# A nanobody against desulfoferrodoxin

Target, bacterial desulfoferrodoxin: MEVLTGNVNEEKHVPFVEEMENGYRVTVGKPALHPMKEKHLIEFIELYVDGVLVGKKEFSADEEPVAVFEVAKGKQVFAREFCNLHGLWQGELE

Starting nanobody, numbered sequentially along its chain: QVQLQESGGGLVQSGGSLRLSCAASRNIDSNFYVGWYRQAPGNQRELVASIYGAGYTSYVDSVKGRFTISRDIAENTVYLQMNSLNPEDTAVYYCKGMEFEGSTLNDYWGKGTQVTVSS

Predicted structure:
């Protein structure tokens, strides 16, 4: 039986949202961070809490695709990120 | 390096209003966070409201509809308008700034301003 790998682009692009003491951290890329080169990078991370866009971090090449948002916590939390090659991705707080 | 200075605290009767100011020593850009925090005696400092860059705002439930965070780009100042104050809002209010310098997250705190709401 052959073990099939999942969609690697989805695992590398779905933003991982984790709760922090005073807000949330969002990471793009697991187990390794998404590449951040001029021709292939995460341009931004947005955080939504209870349907409201509460923060946005923009990136340039050579920055790590990680954002920390100190915001009021809520019940429905998700992040979006935009990759200049692979489009817009969304991940939920687990 | 950013220096933050709060002002506008004081004594006010229940139901009243105050406006707090947080002046920054340099320009605030789209990646600069400002938050208002408060600490009552015996409690931990807690977030009240925050504003990121272009005006992305967040409020804790206990202040929604009563408090408004805003910024004046020309004055490098962030405000907290506090309406319908009640004694539970009594605390020292602190301004916090946060920005990335490369991959490093830097924090800056003001010295705090006392807000006292009498019943």
């Amino acid at each position: 039986m052959e073990v099939l790998t999942g969609n690697v682009n989805e695992e590398k692009h779905v933003p991982f949202v984790e709760e922090m003491e005073n807000g949330y951290r969002v990471t793009v890329g697991k187990p390794a961070l998404h590449p951040m080169k001029e021709k292939h990078l995460i341009e931004f991370i947005e955080l939504y809490v209870d349907g409201v866009l509460v923060g946005k971090k923009e990136f340039s090449a050579d920055e790590e695709p990680v954002a920390v948002f100190e915001v009021a916590k809520g019940k429905q939390v998700f992040a979006r990120e935009f990759c200049n090659l692979h489009g817009l991705w969304q991940g939920e707080l687990e | 390096q950013v220096q933050l200075q709060e002002s506008g605290g004081g004594l006010v009767q229940s139901g009243g209003s105050l406006r707090l100011s947080c002046a920054a020593s340099r320009n605030i850009d789209s990646n600069f966070y400002v938050g208002w925090y408060r600490q009552a005696p015996g409690n931990q400092r807690e977030l009240v409201a925050s504003i990121y860059g272009a005006g992305y705002t967040s409020y804790v439930d206990s202040v929604k509809g009563r408090f408004t965070i805003s910024r004046d780009i020309a004055e490098n100042t962030v405000y907290l308008q506090m309406n319908s104050l009640n004694p539970e809002d009594t605390a020292v209010y602190y301004c916090k700034g946060m920005e990335f310098e490369g991959s490093t997250l830097n924090d800056y705190w003001g010295k705090g301003t006392q807000v006292t709401v009498s019943s």

Nothing here is measured in a lab: all structures and outcomes are computed predictions.

## CDR1 and CDR2 at the target's strands

Q: Round 1 changes the binder's Tyr33 to Arg (CDR1) and Tyr56 to Ile (CDR2). Tyr33 rests on target Glu70 and hydrogen-bonds to its backbone, while Tyr56 lies along target Leu53, Val54, Gly55 and Lys56. Is predicted binding up, down or flat?

A: Down, so the start remains the running best. Arg33 only grazes target Lys57, a like charge, and the smaller Ile56 misses Lys56. Either change could be responsible.

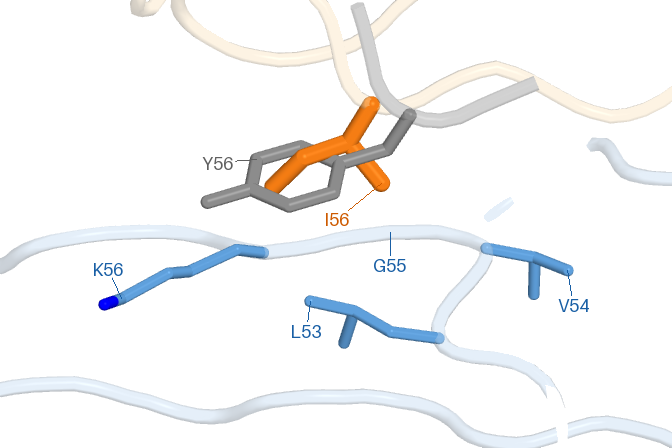
Tyr56 to Ile beside target Leu53 to Lys56, with the old side chain gray, the new one orange and the target blue. Dashes in these pictures mark polar contacts in a single prediction; the text goes by what most predictions agree on, which may be fewer bonds.

Q: Round 2 changes binder Tyr52 to His and Tyr56 to Trp. Tyr52, also in CDR2, contacts target Gly55, Phe69 and Val71 and hydrogen-bonds to Glu70's backbone; Tyr56 covers target Leu53 to Lys56. Is predicted affinity intact?

A: No, it drops sharply, and the model cannot place the binder reliably. His may be too short, or Trp too bulky, for these strands.

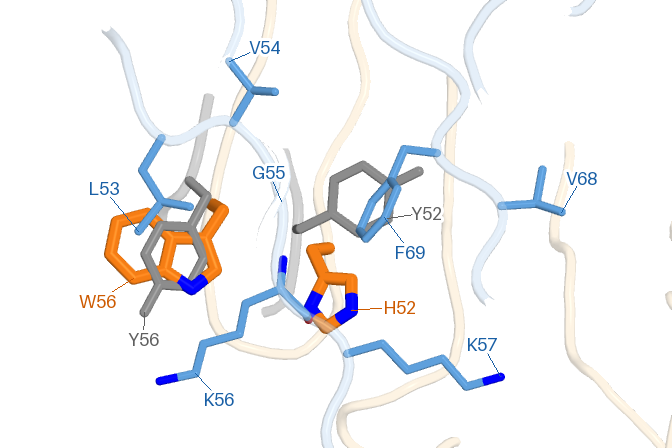
Tyr52 to His and Tyr56 to Trp, with target Leu53 to Lys57, Val68 and Phe69.

Q: Round 3 changes binder Ser58 to Thr in CDR2. The serine touches target Val54 and Val71 and hydrogen-bonds to Ala72's backbone. Would I regret ordering this, going by predicted binding?

A: Probably; it gets much worse, with no dependable pose. Thr keeps the hydroxyl and adds only a methyl, and the contacts do not explain the loss.

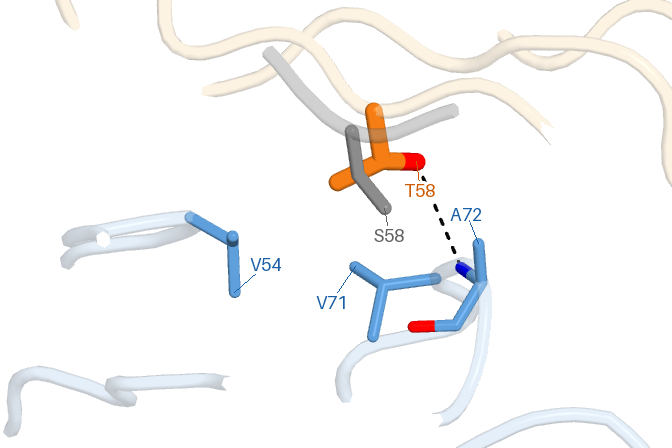
Ser58 to Thr beside target Val54, Val71 and Ala72.

Q: Round 4 changes binder Ala54 to Pro (CDR2), Ser58 to Thr and Phe100 to Tyr (CDR3). Ala54 has no steady contact, Ser58 meets target Val54, Val71 and Ala72, and Phe100 leans on target Lys57. Is predicted binding up, down or flat?

A: Up, and all three changes enter the running best. Pro54 makes no lasting contact, while Thr58 keeps its contacts and also rests against Ala72. Tyr100 holds Lys57 and gains a hydrogen bond to target Val68's backbone, and binder Ser103 gains one to target Glu64's backbone. Since Thr58 alone does poorly, Pro54 or Tyr100 probably helps, perhaps by steadying a loop.

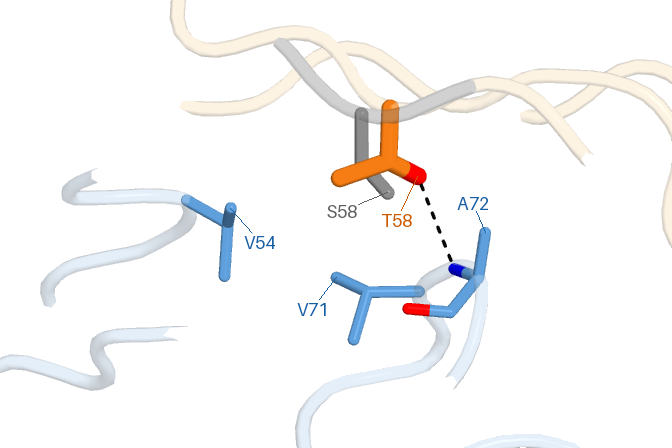
Ser58 to Thr with target Val54, Val71 and Ala72.

Q: Round 5 changes binder Tyr33 to Ser. The tyrosine lies against target Glu70 and bonds to its backbone. Is predicted affinity intact?

A: It actually increases, and Ser33 joins the running best. Ser33 has no steady contact, and binder Asp107 now sits near Glu70, a like charge. These contacts do not explain the gain, though less bulk may let neighboring residues settle.

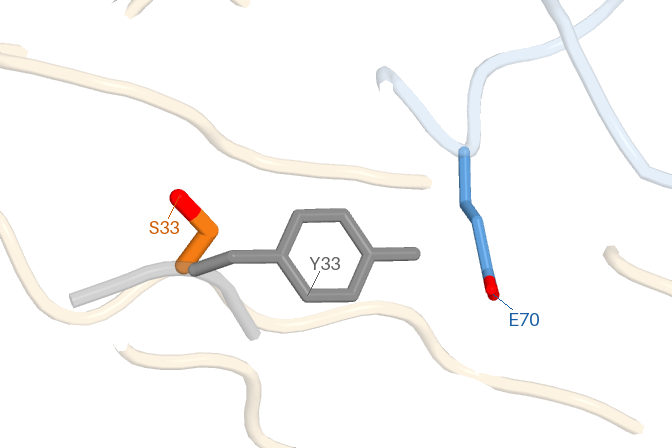
Tyr33 to Ser beside target Glu70.

## CDR3 and the surrounding loops

Q: Round 6 changes binder Gly102 to Phe and Ser103 to Ala, both in CDR3. Gly102 brushes target Lys57 and Glu63; Ser103 touches target Glu64 and bonds to its backbone. Would the binding prediction make me regret this order?

A: Probably; it is far worse, and the pose is uncertain. The loop may need glycine's flexibility, serine's hydroxyl or both.

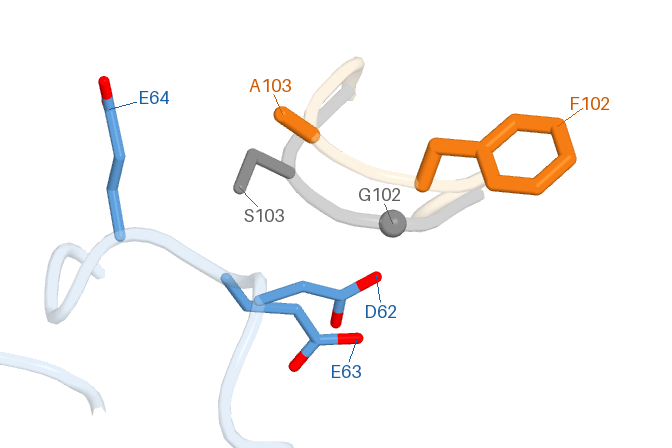
Gly102 to Phe and Ser103 to Ala, laid onto the earlier pose, with target Asp62, Glu63 and Glu64.

Q: Round 7 changes binder Tyr59 to Lys (CDR2) and Gly102 to Ala. Tyr59 just reaches target Ala72, and Gly102 skims target Lys57 and Glu63. Is predicted binding up, down or flat?

A: Far down, with no reliable placement. Both replacements of Gly102 accompany large losses, suggesting a turn that needs glycine, but neither is tested alone.

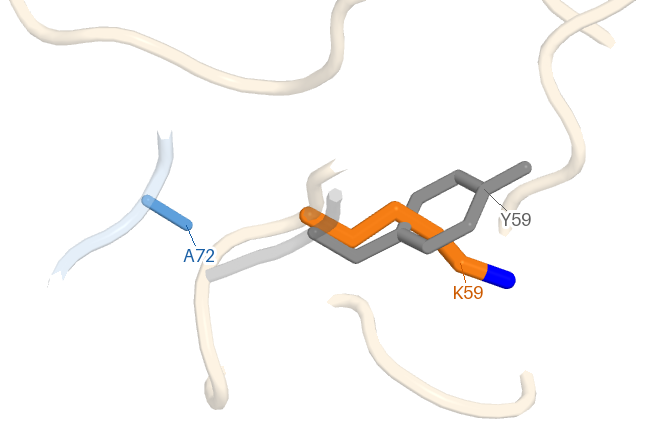
Tyr59 to Lys, laid onto the earlier pose, beside target Ala72.

Q: Round 8 changes binder Ser33 to Phe and Tyr100 to Phe. Ser33 has no regular contact; Tyr100 rests on target Lys57 and bonds to Val68's backbone. Does predicted affinity hold?

A: No, it falls steeply, leaving no trustworthy pose. Restored bulk at 33 or the missing hydroxyl at 100 may be the cause, although the starting design docks with rings at both positions and no hydroxyl at 100.

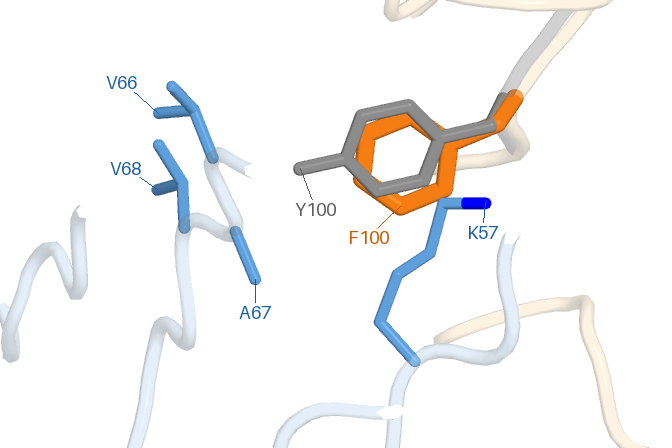
Tyr100 to Phe, laid onto the earlier pose, with target Lys57, Val66, Ala67 and Val68.

Q: Round 9 changes binder Tyr52 to Ser and Ser103 to Arg. Tyr52 contacts target Gly55, Phe69, Val71 and Glu70's backbone, while Ser103 bonds to target Glu64's backbone. Would I regret ordering it, on predicted binding?

A: Probably; it gets much worse. Ser52 only grazes target Val54 and Gly55. Arg103 trades the backbone bond for a salt bridge with Glu64, and binder Ser50 picks up Glu70's backbone. These new polar contacts seemingly cannot make up for the lost ring.

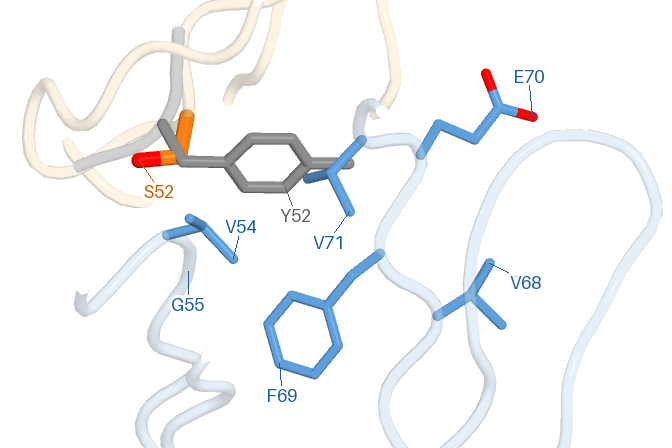
Tyr52 to Ser, with target Val54, Gly55 and Val68 to Val71.

Q: Round 10 changes binder Glu101 to Arg, at a CDR3 position with no steady target contact. Is predicted binding up, down or flat?

A: Down. Arg101 makes no steady contact either, so direct interactions offer no explanation. The charge reversal might disturb the loop.

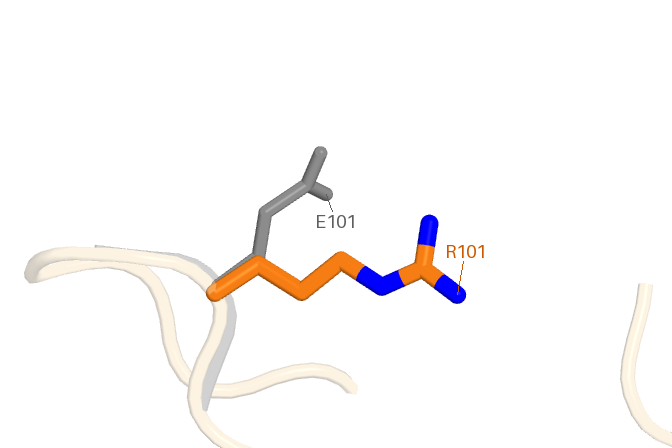
Glu101 to Arg, with no target residue close enough to draw.

## The strands around target Gly55 and Glu70

Q: Round 11 changes binder Tyr56 to Glu and Lys96 to Glu (CDR3). Tyr56 currently covers target Leu53, Val54 and Gly55, and Lys96 forms a salt bridge with target Glu70. Is predicted affinity intact?

A: No, it drops heavily, and the binder finds no dependable position. Glu96 would likely repel Glu70, while Glu56 would put charge on a largely nonpolar patch.

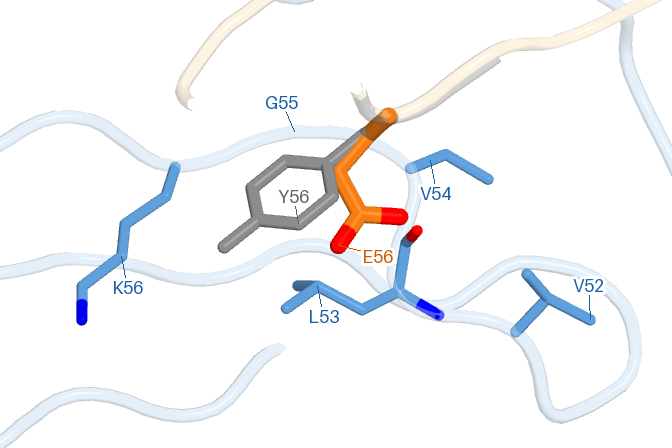
Tyr56 to Glu, laid onto the earlier pose, with target Val52 to Lys56.

Q: Round 12 changes binder Tyr52 to Phe and Tyr100 to Phe. Tyr52 sits on target Gly55, Phe69 and Val71, and Tyr100 on target Lys57; they bond to the backbones of Glu70 and Val68, respectively. Would I regret this order, judging by predicted binding?

A: Probably; it is much worse, with an unresolved pose. Only the hydroxyls are removed, so at least one appears important, presumably for its backbone bond.

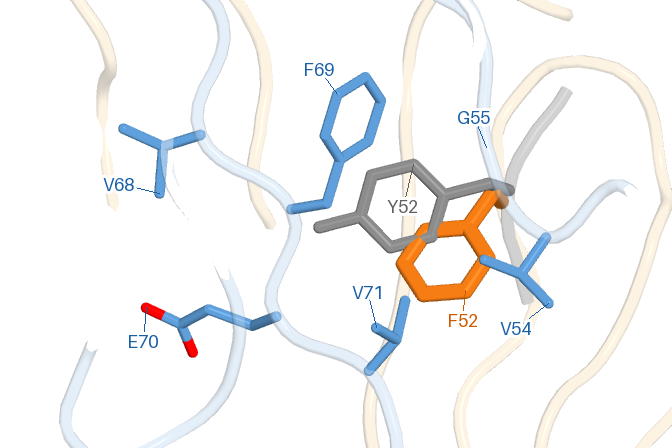
Tyr52 to Phe, laid onto the earlier pose, with target Val54, Gly55 and Val68 to Val71.

Q: Round 13 changes binder Ser30 to Tyr (CDR1) and Thr58 to Ser. Ser30 has no steady contact; Thr58 touches target Val54, Val71 and Ala72 and bonds to Ala72's backbone. Is predicted binding up, down or flat?

A: Up, and both changes enter the running best. Tyr30 makes no lasting contact. Ser58 keeps Val54 and the Ala72 bond, and binder Tyr56 regains target Lys56. A preference for serine would fit round 3, but Tyr30 may contribute indirectly.

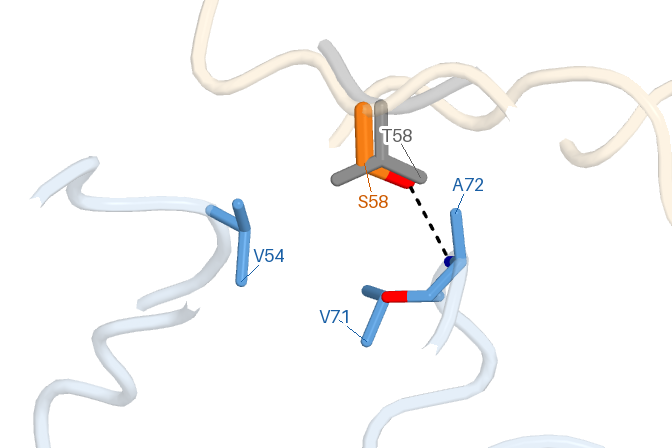
Thr58 to Ser beside target Val54, Val71 and Ala72.

Q: Round 14 changes binder Tyr52 to Glu. The tyrosine lies against target Gly55, Phe69 and Val71 and bonds to Glu70's backbone. Does predicted affinity survive?

A: No, it plunges, and no clear pose emerges. A carboxylate probably suits neither these nonpolar neighbors nor the nearby Glu70.

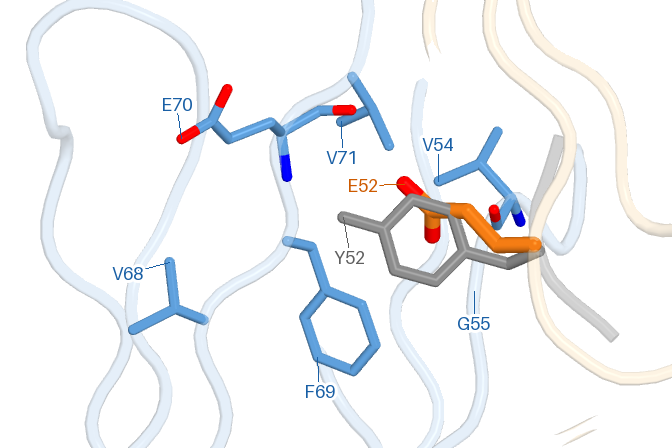
Tyr52 to Glu, laid onto the earlier pose, with target Val54, Gly55 and Val68 to Val71.

Q: Round 15 changes binder Tyr52 to Asp, replacing the same ring on target Gly55, Phe69 and Val71, bonded to Glu70's backbone. Would predicted binding give me cause for regret?

A: Probably; it is far worse, again without reliable placement. Asp has Glu's charge and less reach, and likely leaves the patch uncovered.

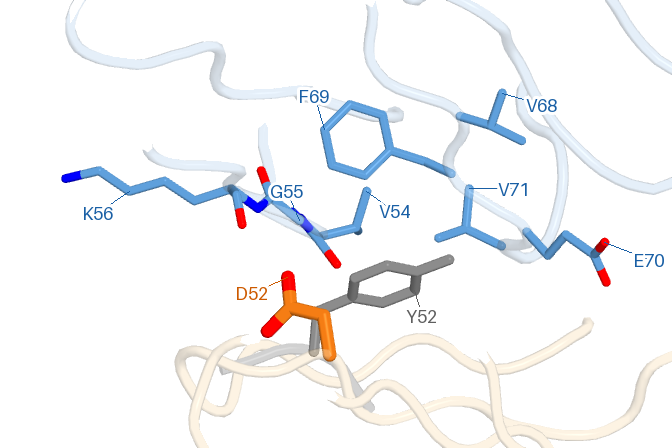
Tyr52 to Asp, laid onto the earlier pose, with target Val54 to Lys56 and Val68 to Val71.

Q: Round 16 changes binder Tyr56 to Asp and Lys96 to His. Tyr56 spans target Leu53 to Lys56, and Lys96 pairs with target Glu70. Is predicted binding up, down or flat?

A: Far down, with the pose in doubt. Short, mostly neutral His is unlikely to keep the salt bridge, and Asp offers little nonpolar surface. Their effects cannot be separated.

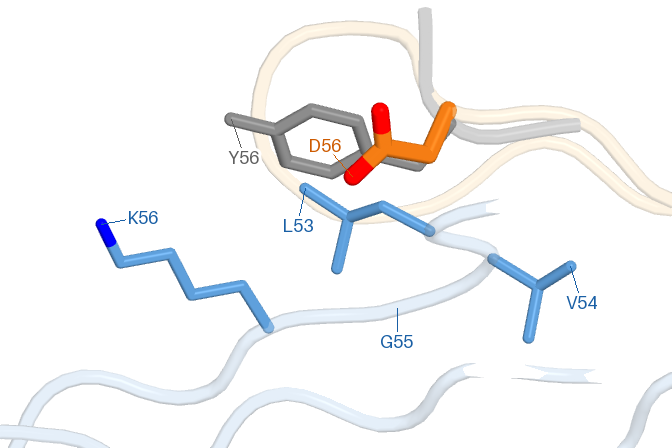
Tyr56 to Asp, laid onto the earlier pose, with target Leu53 to Lys56.

## The whole interface

The overall best comes from round 13, with a confidently modelled interface and far better predicted binding than the start. It carries Ser30 to Tyr, Tyr33 to Ser, Ala54 to Pro and Phe100 to Tyr.

Final sequence: QVQLQESGGGLVQSGGSLRLSCAASRNIDYNFSVGWYRQAPGNQRELVASIYGPGYTSYVDSVKGRFTISRDIAENTVYLQMNSLNPEDTAVYYCKGMEYEGSTLNDYWGKGTQVTVSS

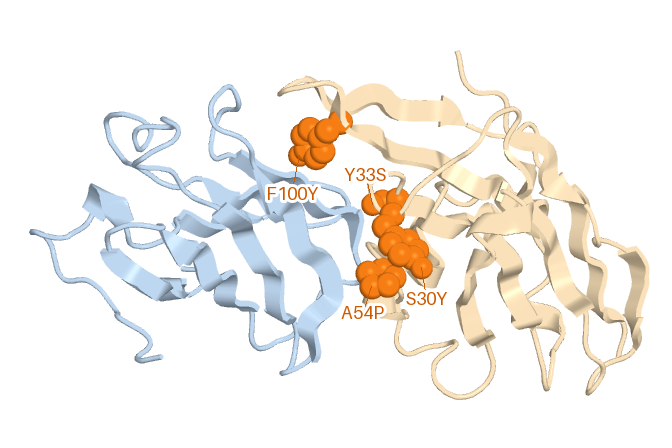
The final complex, target pale blue and binder pale orange, with side chains that differ from the start as orange spheres.

The predictions favor tyrosines that cover the target's strands. Binder Tyr52 has the strongest case, combining nonpolar contact with a bond to target Glu70's backbone. Binder Tyr56 covers target Leu53 to Lys56, and binder Tyr100 reaches target Lys57 and Val68, though neither is tested alone.

The favored design meets target Glu70 with a positive Lys96, supported by binder Tyr37 and Met98. Binder Ser58 and Ser103 supply small polar side chains at the backbones of target Ala72 and Glu64. Binder Leu47 and Ser50 touch target Val71, and binder Leu105 touches target Val68; these three positions are untested.

On the binder, the predictions favor a small residue at 33 and keeping Gly102 and Glu101. They argue against acids at 52 and, less certainly because those changes come in pairs, against replacing Tyr56, removing the charge at 96 or losing the hydroxyls at 52 and 100.